Redesigning a nanobody against a Moritella DUF3630 family protein

The target is a DUF3630 family protein from Moritella.

Target sequence: MNTVESVINEIMFIAISRPDAIDITVEYSGVSDSLSVKVMPRGFDYINTTTESYEAAILYRTDVWLNEPGPMQTALEAKSKILELMATSVNVGVAA

Starting nanobody, numbered sequentially along the chain: QVQLVESGGGLVQAGGSLRLSCAASGYTFRIYAMGWYRQAPGKERELVAGINVGDGRTYYADSVKGRFTISRDNAKNTVYLQMNSLKPEDTAVYYCAALANIDGFEIYWGQGTQVTVSS

All structures here are computed rather than measured, so read every effect on binding as a prediction.

The first candidate makes two changes to the nanobody, G35M and F105E. G35, in CDR1, only grazes the target's F13, while F105, in CDR3, rests against the target's L83, M86, A87 and V90. With these changes, affinity will probably decrease. No reliable bound pose emerges. A charge on that greasy patch could be costly, as could bulk at position 35. The starting design remains the template, the best design so far.

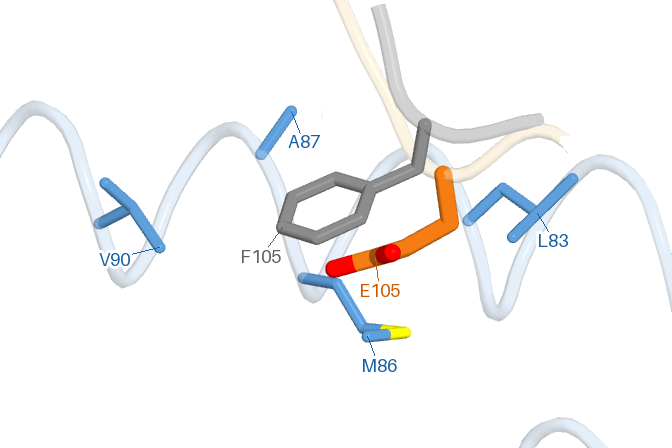
F105E overlaid on the earlier design's pose, with the old side chain gray, the new one orange and target residues L83, M86, A87 and V90 blue. Each close-up shows one of several predicted models, with close polar atoms joined by dashes; the text goes by what most predictions agree on, which may be fewer bonds.

Next come N52K and N101D. N52, in CDR2, hydrogen bonds to the target backbone at I16 and S17, and N101, in CDR3, has no lasting contact. Should both be adopted, the target is expected to be held more weakly. The pose is uncertain, though lysine may be too long to preserve those bonds. Neither change is kept.

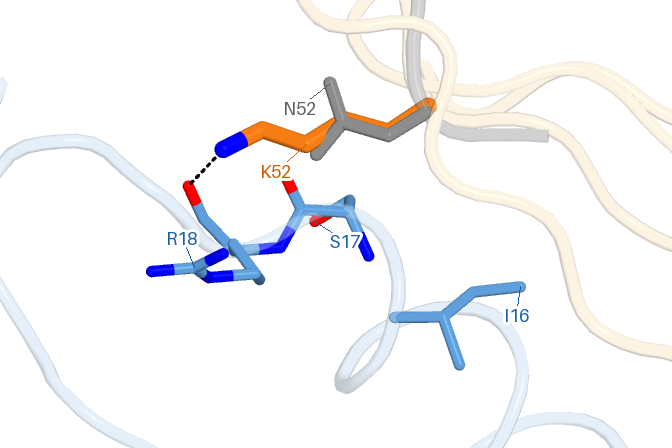
N52K beside the target's I16, S17 and R18.

Another candidate pairs R30S with N101F. R30, in CDR1, brushes the target's D20, and N101 has no steady partner. This variant should bind more tightly than the template. S30 makes no stable contact, but F101 lies against the target's helical A87 and V90. Covering more nonpolar surface is a plausible reason, although the changes are not tested apart. Both enter the template.

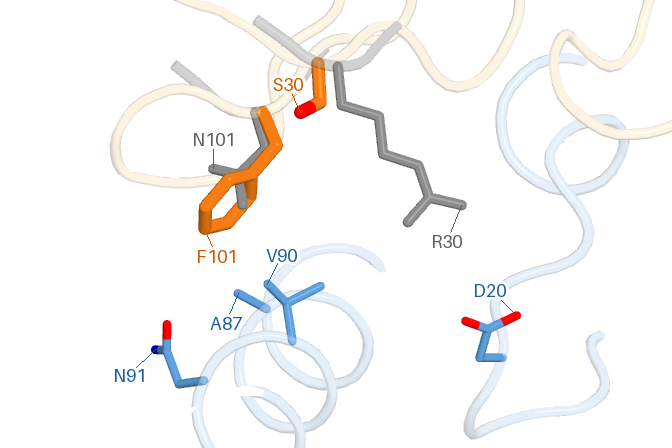
N101F and R30S with the target's D20, A87, V90 and N91.

Now take A33M with N52L. A33, in CDR1, sits against the target's F13 and S17, and N52 touches S17 and bonds to the backbone there and at I16. Computed against the template, the pair is negative for binding. There is no dependable pose to inspect. Leucine's side chain cannot form hydrogen bonds, and methionine may crowd the space alanine fills. The template stands.

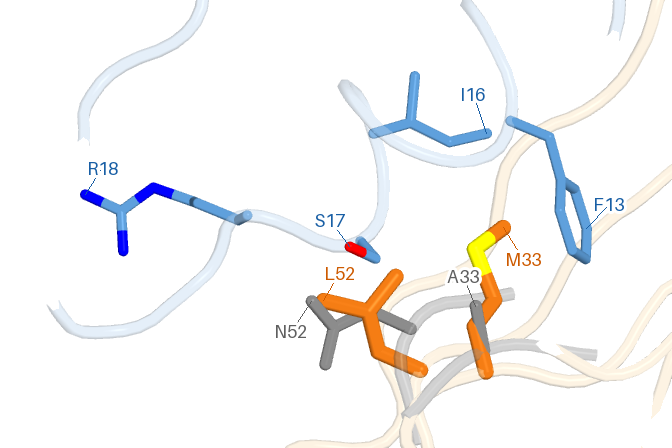
A33M and N52L near the target's F13, I16, S17 and R18.

A98F enlarges a CDR3 residue that scarcely reaches the target's F13. With this change, affinity will probably stay about where it is. F98 also just skims F13, so the ring seems to add no useful contact. The template keeps alanine.

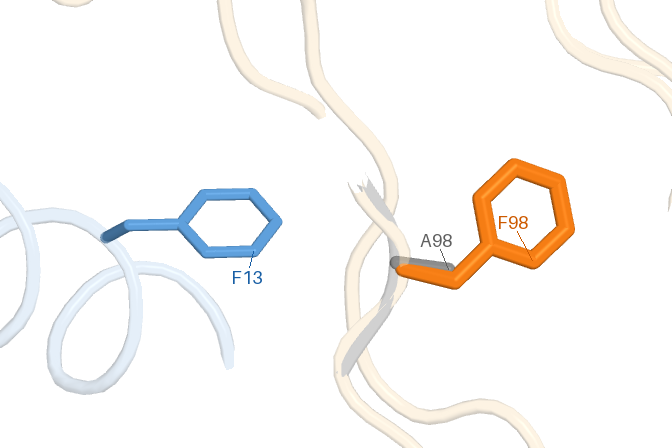
A98F and the target's F13.

N52S shortens the side chain that bonds to the target backbone at I16 and S17. Should it be adopted, the target is predicted to be held more tightly. S52 keeps the bond to S17 and still nestles against that residue, while giving up the bond to I16. A compact hydroxyl may simply fit this spot with less strain. S52 joins the template.

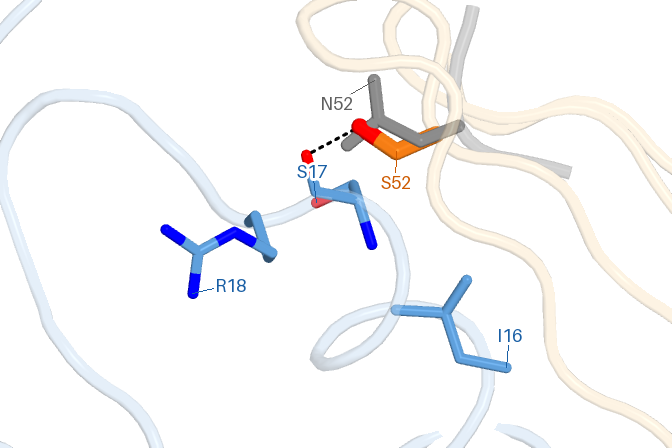
N52S with the target's I16, S17 and R18.

The next candidate turns two tyrosines into tryptophans, Y32W in CDR1 and Y59W in CDR2. Y32 lightly touches the target's S17 and V90, and Y59 leans on its I16. The variant should bind more tightly than the template. W32 settles against the target's P19, M86 and V90, and W59 covers M12 as well as I16. Either larger ring could help by burying hydrophobic surface, and both are carried forward.

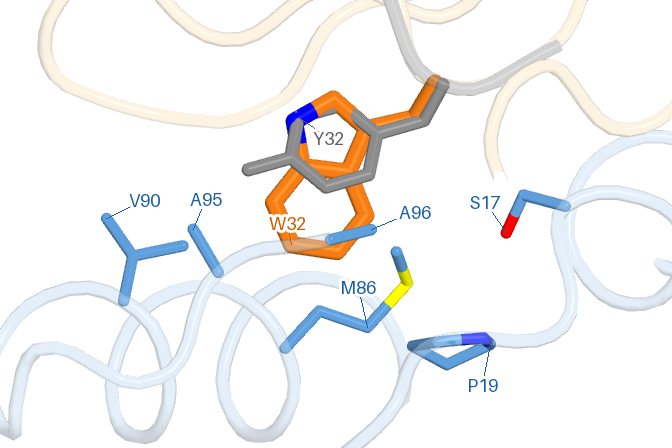
Y32W with the target's S17, P19, M86, V90, A95 and A96.

S52Y puts an aromatic ring where serine bonds to the backbone of the target's S17. Against the template, the computed effect on binding is strongly negative. No credible pose is found. Tyrosine has a hydroxyl too, but probably holds it much too far out for this close approach. Serine stays.

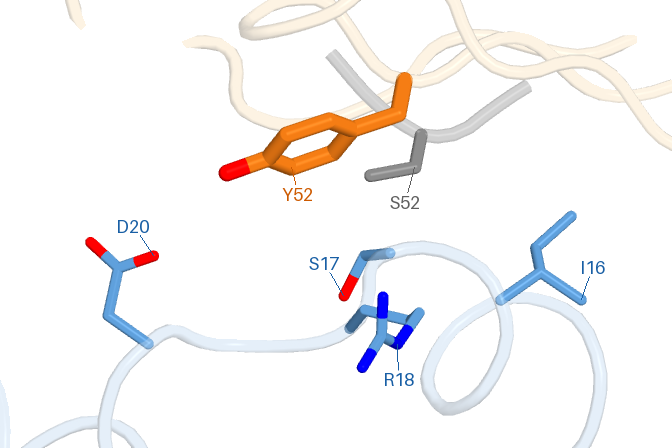
S52Y near the target's I16, S17, R18 and D20.

G50S adds a side chain to a CDR2 glycine that hardly touches the target's I16. With this change, affinity will probably fall sharply. S50 meets the target's F13, as does the nanobody's L99, but W32 loses the target's P19 and framework residue L47 stops packing against its N9. Even a small side chain here seems to shift the whole fit, and the change is dropped.

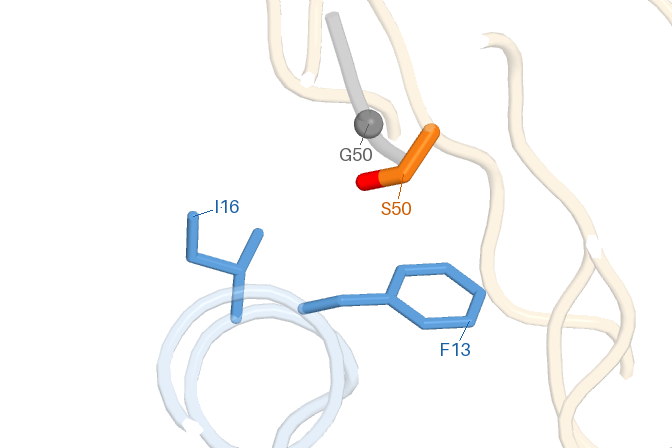
G50S beside the target's F13 and I16.

F105Y adds a hydroxyl to the ring lying on the target's L83, M86, A87 and V90. Should it be adopted, the predicted hold on the target is far weaker. The complex has no trustworthy pose. As with glutamate earlier, a polar group may be unwelcome on this nonpolar surface. F105 remains.

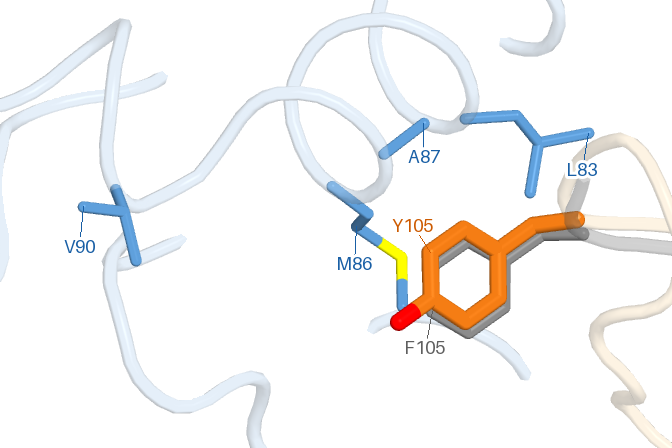
F105Y with the target's L83, M86, A87 and V90.

G35T replaces the glycine at the edge of the target's F13. This variant should bind much less tightly than the template. As in the candidate with methionine here, the pose is unresolved, which suggests little room for a side chain at position 35. Glycine is retained.

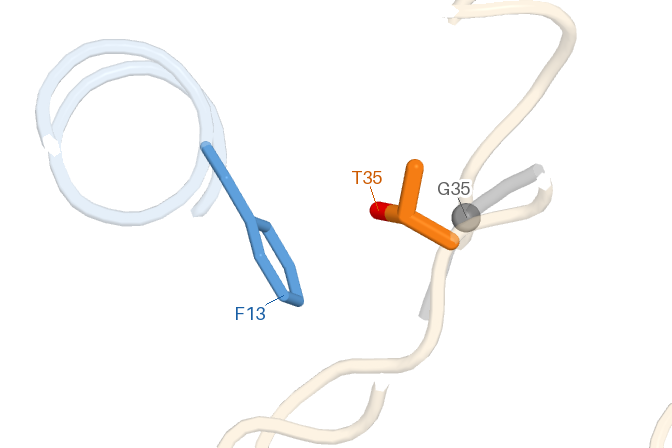
G35T next to the target's F13.

I51L and S52M change neighbors in CDR2. I51 grazes the target's I16, and S52 bonds to the backbone of its S17. The computed result is strongly negative for binding. L51 has no steady contact, and M52 touches S17 without the hydrogen bond. The nanobody's R57 gains a bond to the target's I16 backbone, but its D55 loses a salt bridge to the target's R18. Methionine may be pushing the loop out of place, though I51L could contribute. Neither is kept.

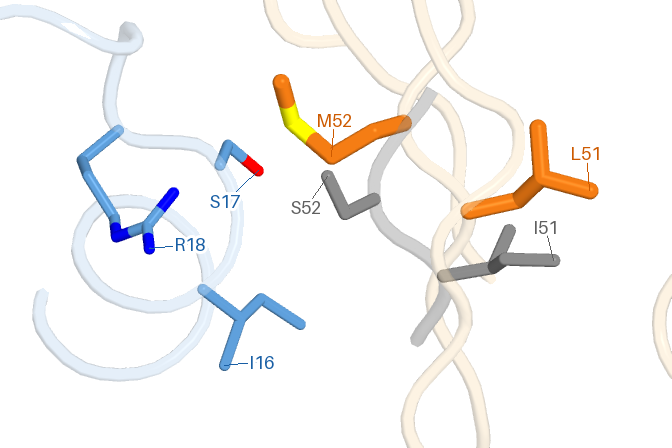
S52M and I51L with the target's I16, S17 and R18.

A97I enlarges a CDR3 residue that sits directly on the target's F13. With this change, affinity will probably drop a long way. I97 still touches F13, and the nanobody's L99 now reaches it, but I107 loses contact with that ring. The branched side chain likely disrupts packing that is already snug, and a new bond from framework Y37 to the target's E10 backbone apparently cannot compensate. A97 stays.

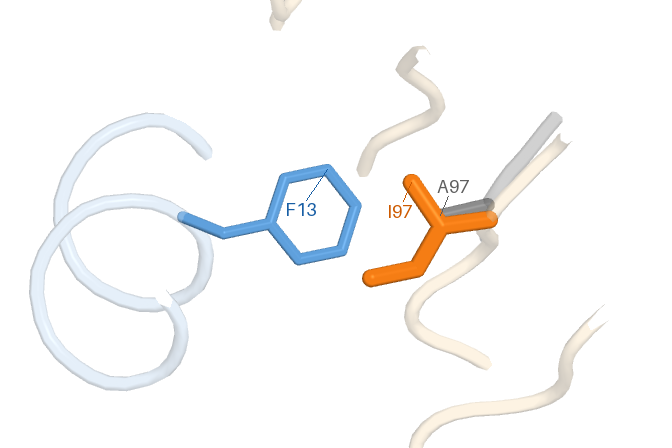
A97I against the target's F13.

Next are G50P and L99I. G50 skims the target's I16, and L99, in CDR3, rests on its I14. Should both be adopted, the target is expected to be held more weakly. P50 contacts the target's F13 and I16, and I99 contacts F13 and I14. The bond to the target's S17 backbone passes from S52 to W32, and the nanobody's D55 nears the target's similarly charged D20. The added packing may come at the cost of a poorer overall fit, so the template is unchanged.

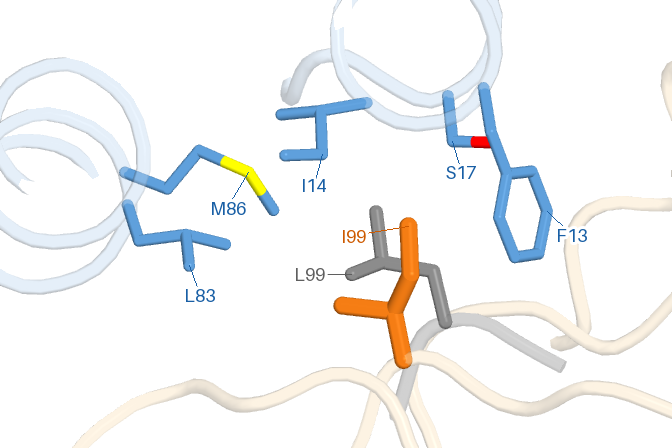
L99I with the target's F13, I14, S17, L83 and M86.

L99F and F101V redistribute bulk in CDR3, where L99 touches the target's I14 and F101 covers its A87 and V90. The variant should bind far less tightly than the template. Without a convincing pose the cause stays open: phenylalanine might crowd I14, or valine might fall short of the helix. Both changes are discarded.

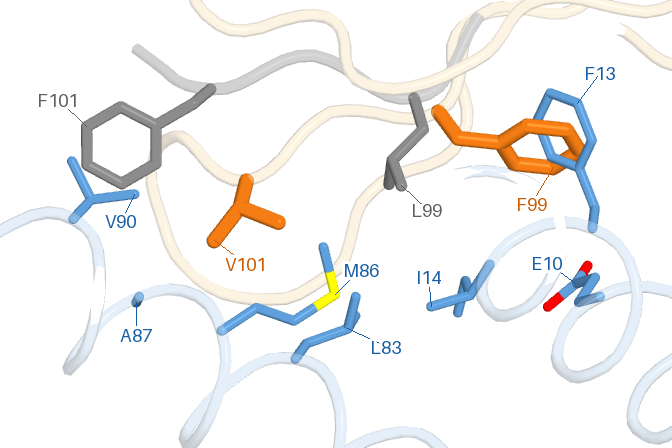
F101V and L99F overlaid on the earlier design's pose, with the target's E10, F13, I14, L83, M86, A87 and V90.

R57F changes a CDR2 arginine that lies against the target's R18, positive charge beside positive charge. Computed against the template, it is positive for binding. F57 lies on both R18 and I16 of the target. The nanobody's D55 also packs against R18, and the L47 backbone gains a bond to the target's N9. The ring probably removes repulsion while adding nonpolar contact, and it becomes part of the template.

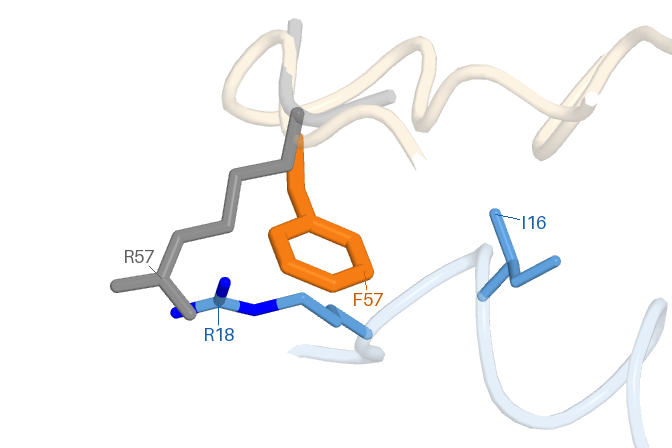
R57F with the target's I16 and R18.

Another candidate combines W32K and S52V. W32 spans the target's P19, M86 and V90, and S52 bonds to the backbone of its S17. With these changes, affinity will probably decrease steeply. K32 finds no stable partner, and V52 touches S17 but has no hydroxyl to bond with. Losing either the ring's packing or the hydrogen bond could explain the result, and the template keeps both.

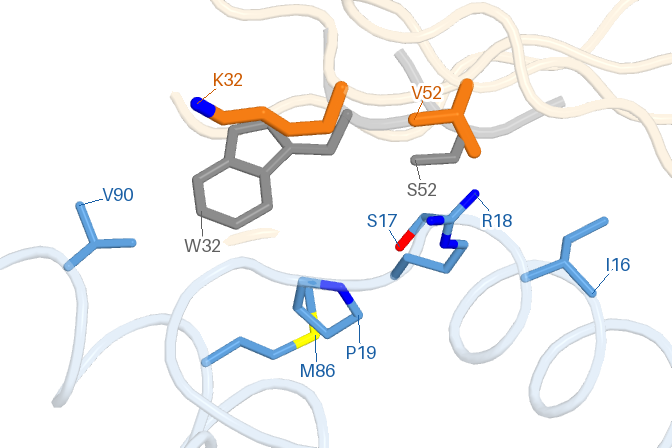
S52V and W32K with the target's I16, S17, R18, P19, M86 and V90.

W32S comes with F57R, replacing the ring on the target's P19, M86 and V90 and the ring on its I16 and R18. Should the pair be adopted, the modeled hold on the target is much weaker. S32 only brushes the target's S17, and R57 again sits by the positive R18. Undoing R57F presumably accounts for part of the loss, and uncovering the patch beneath W32 may add to it. Neither change is kept.

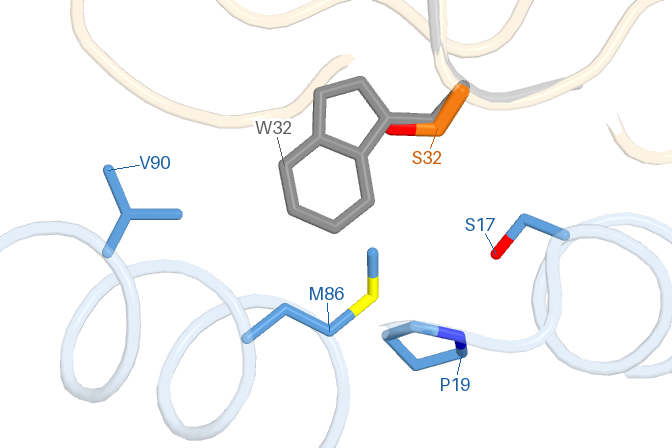
W32S with the target's S17, P19, M86 and V90.

G50I and S52R enlarge the glycine near the target's I16 and the serine bonded to its S17. This variant should bind far less tightly than the template. I50 contacts the target's F13 and I16, while R52 bonds to the I16 backbone and lies along I16, S17 and R18. That brings like charges together, and the nanobody's D55 loses its salt bridge to R18. Crowding and repulsion probably outweigh the new contacts, and the template stands.

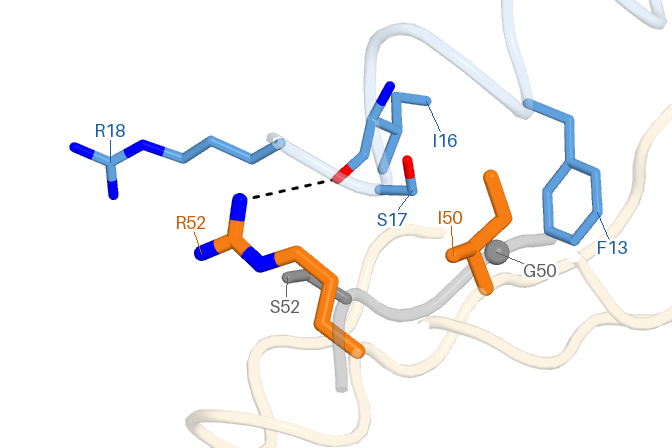
S52R and G50I with the target's F13, I16, S17 and R18.

The best design overall carries R30S, Y32W, N52S, R57F, Y59W and N101F. It is predicted to bind far better than the starting nanobody, with a confidently modeled interface.

Final sequence: QVQLVESGGGLVQAGGSLRLSCAASGYTFSIWAMGWYRQAPGKERELVAGISVGDGFTWYADSVKGRFTISRDNAKNTVYLQMNSLKPEDTAVYYCAALAFIDGFEIYWGQGTQVTVSS

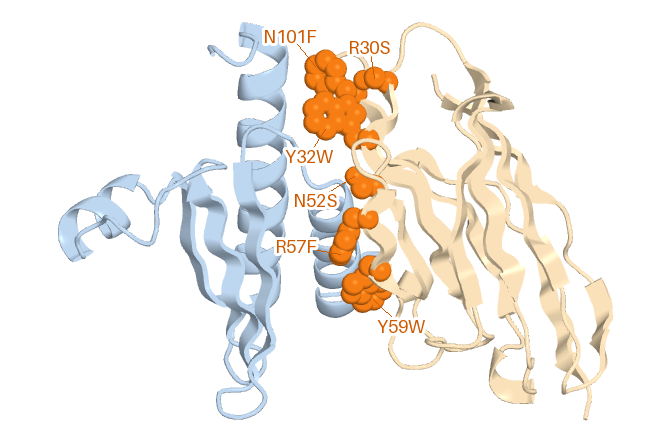
The final complex, with the target pale blue, the nanobody pale orange and side chains that differ from the start as orange spheres.

What the predictions favor on this target is broad hydrophobic coverage around a closely fitted center. The target's F13 is surrounded by the nanobody's A33, Y37, L47, A97 and I107, with L99 on the neighboring target residue I14. Toward the edges, the favored side chains are aromatic: W32, F101 and F105 over the target's P19, L83, M86, A87 and V90, and F57 and W59 over its M12, I16 and R18.

The polar contacts are more particular. Position 52 does best with a small residue that can bond to the target's S17 backbone, and the target's R18 is best met by the acidic D55 and a neutral ring at 57. In the nanobody framework, Y37 and L47 bond to the target's N9, and E44 bonds to its T3.

The predictions argue against side chains at the nanobody's G35 and G50, extra bulk at A97, large or nonpolar residues at 52, polar groups at 105 and positive charge near the target's R18. Added contacts appear to help only when they leave the existing fit intact.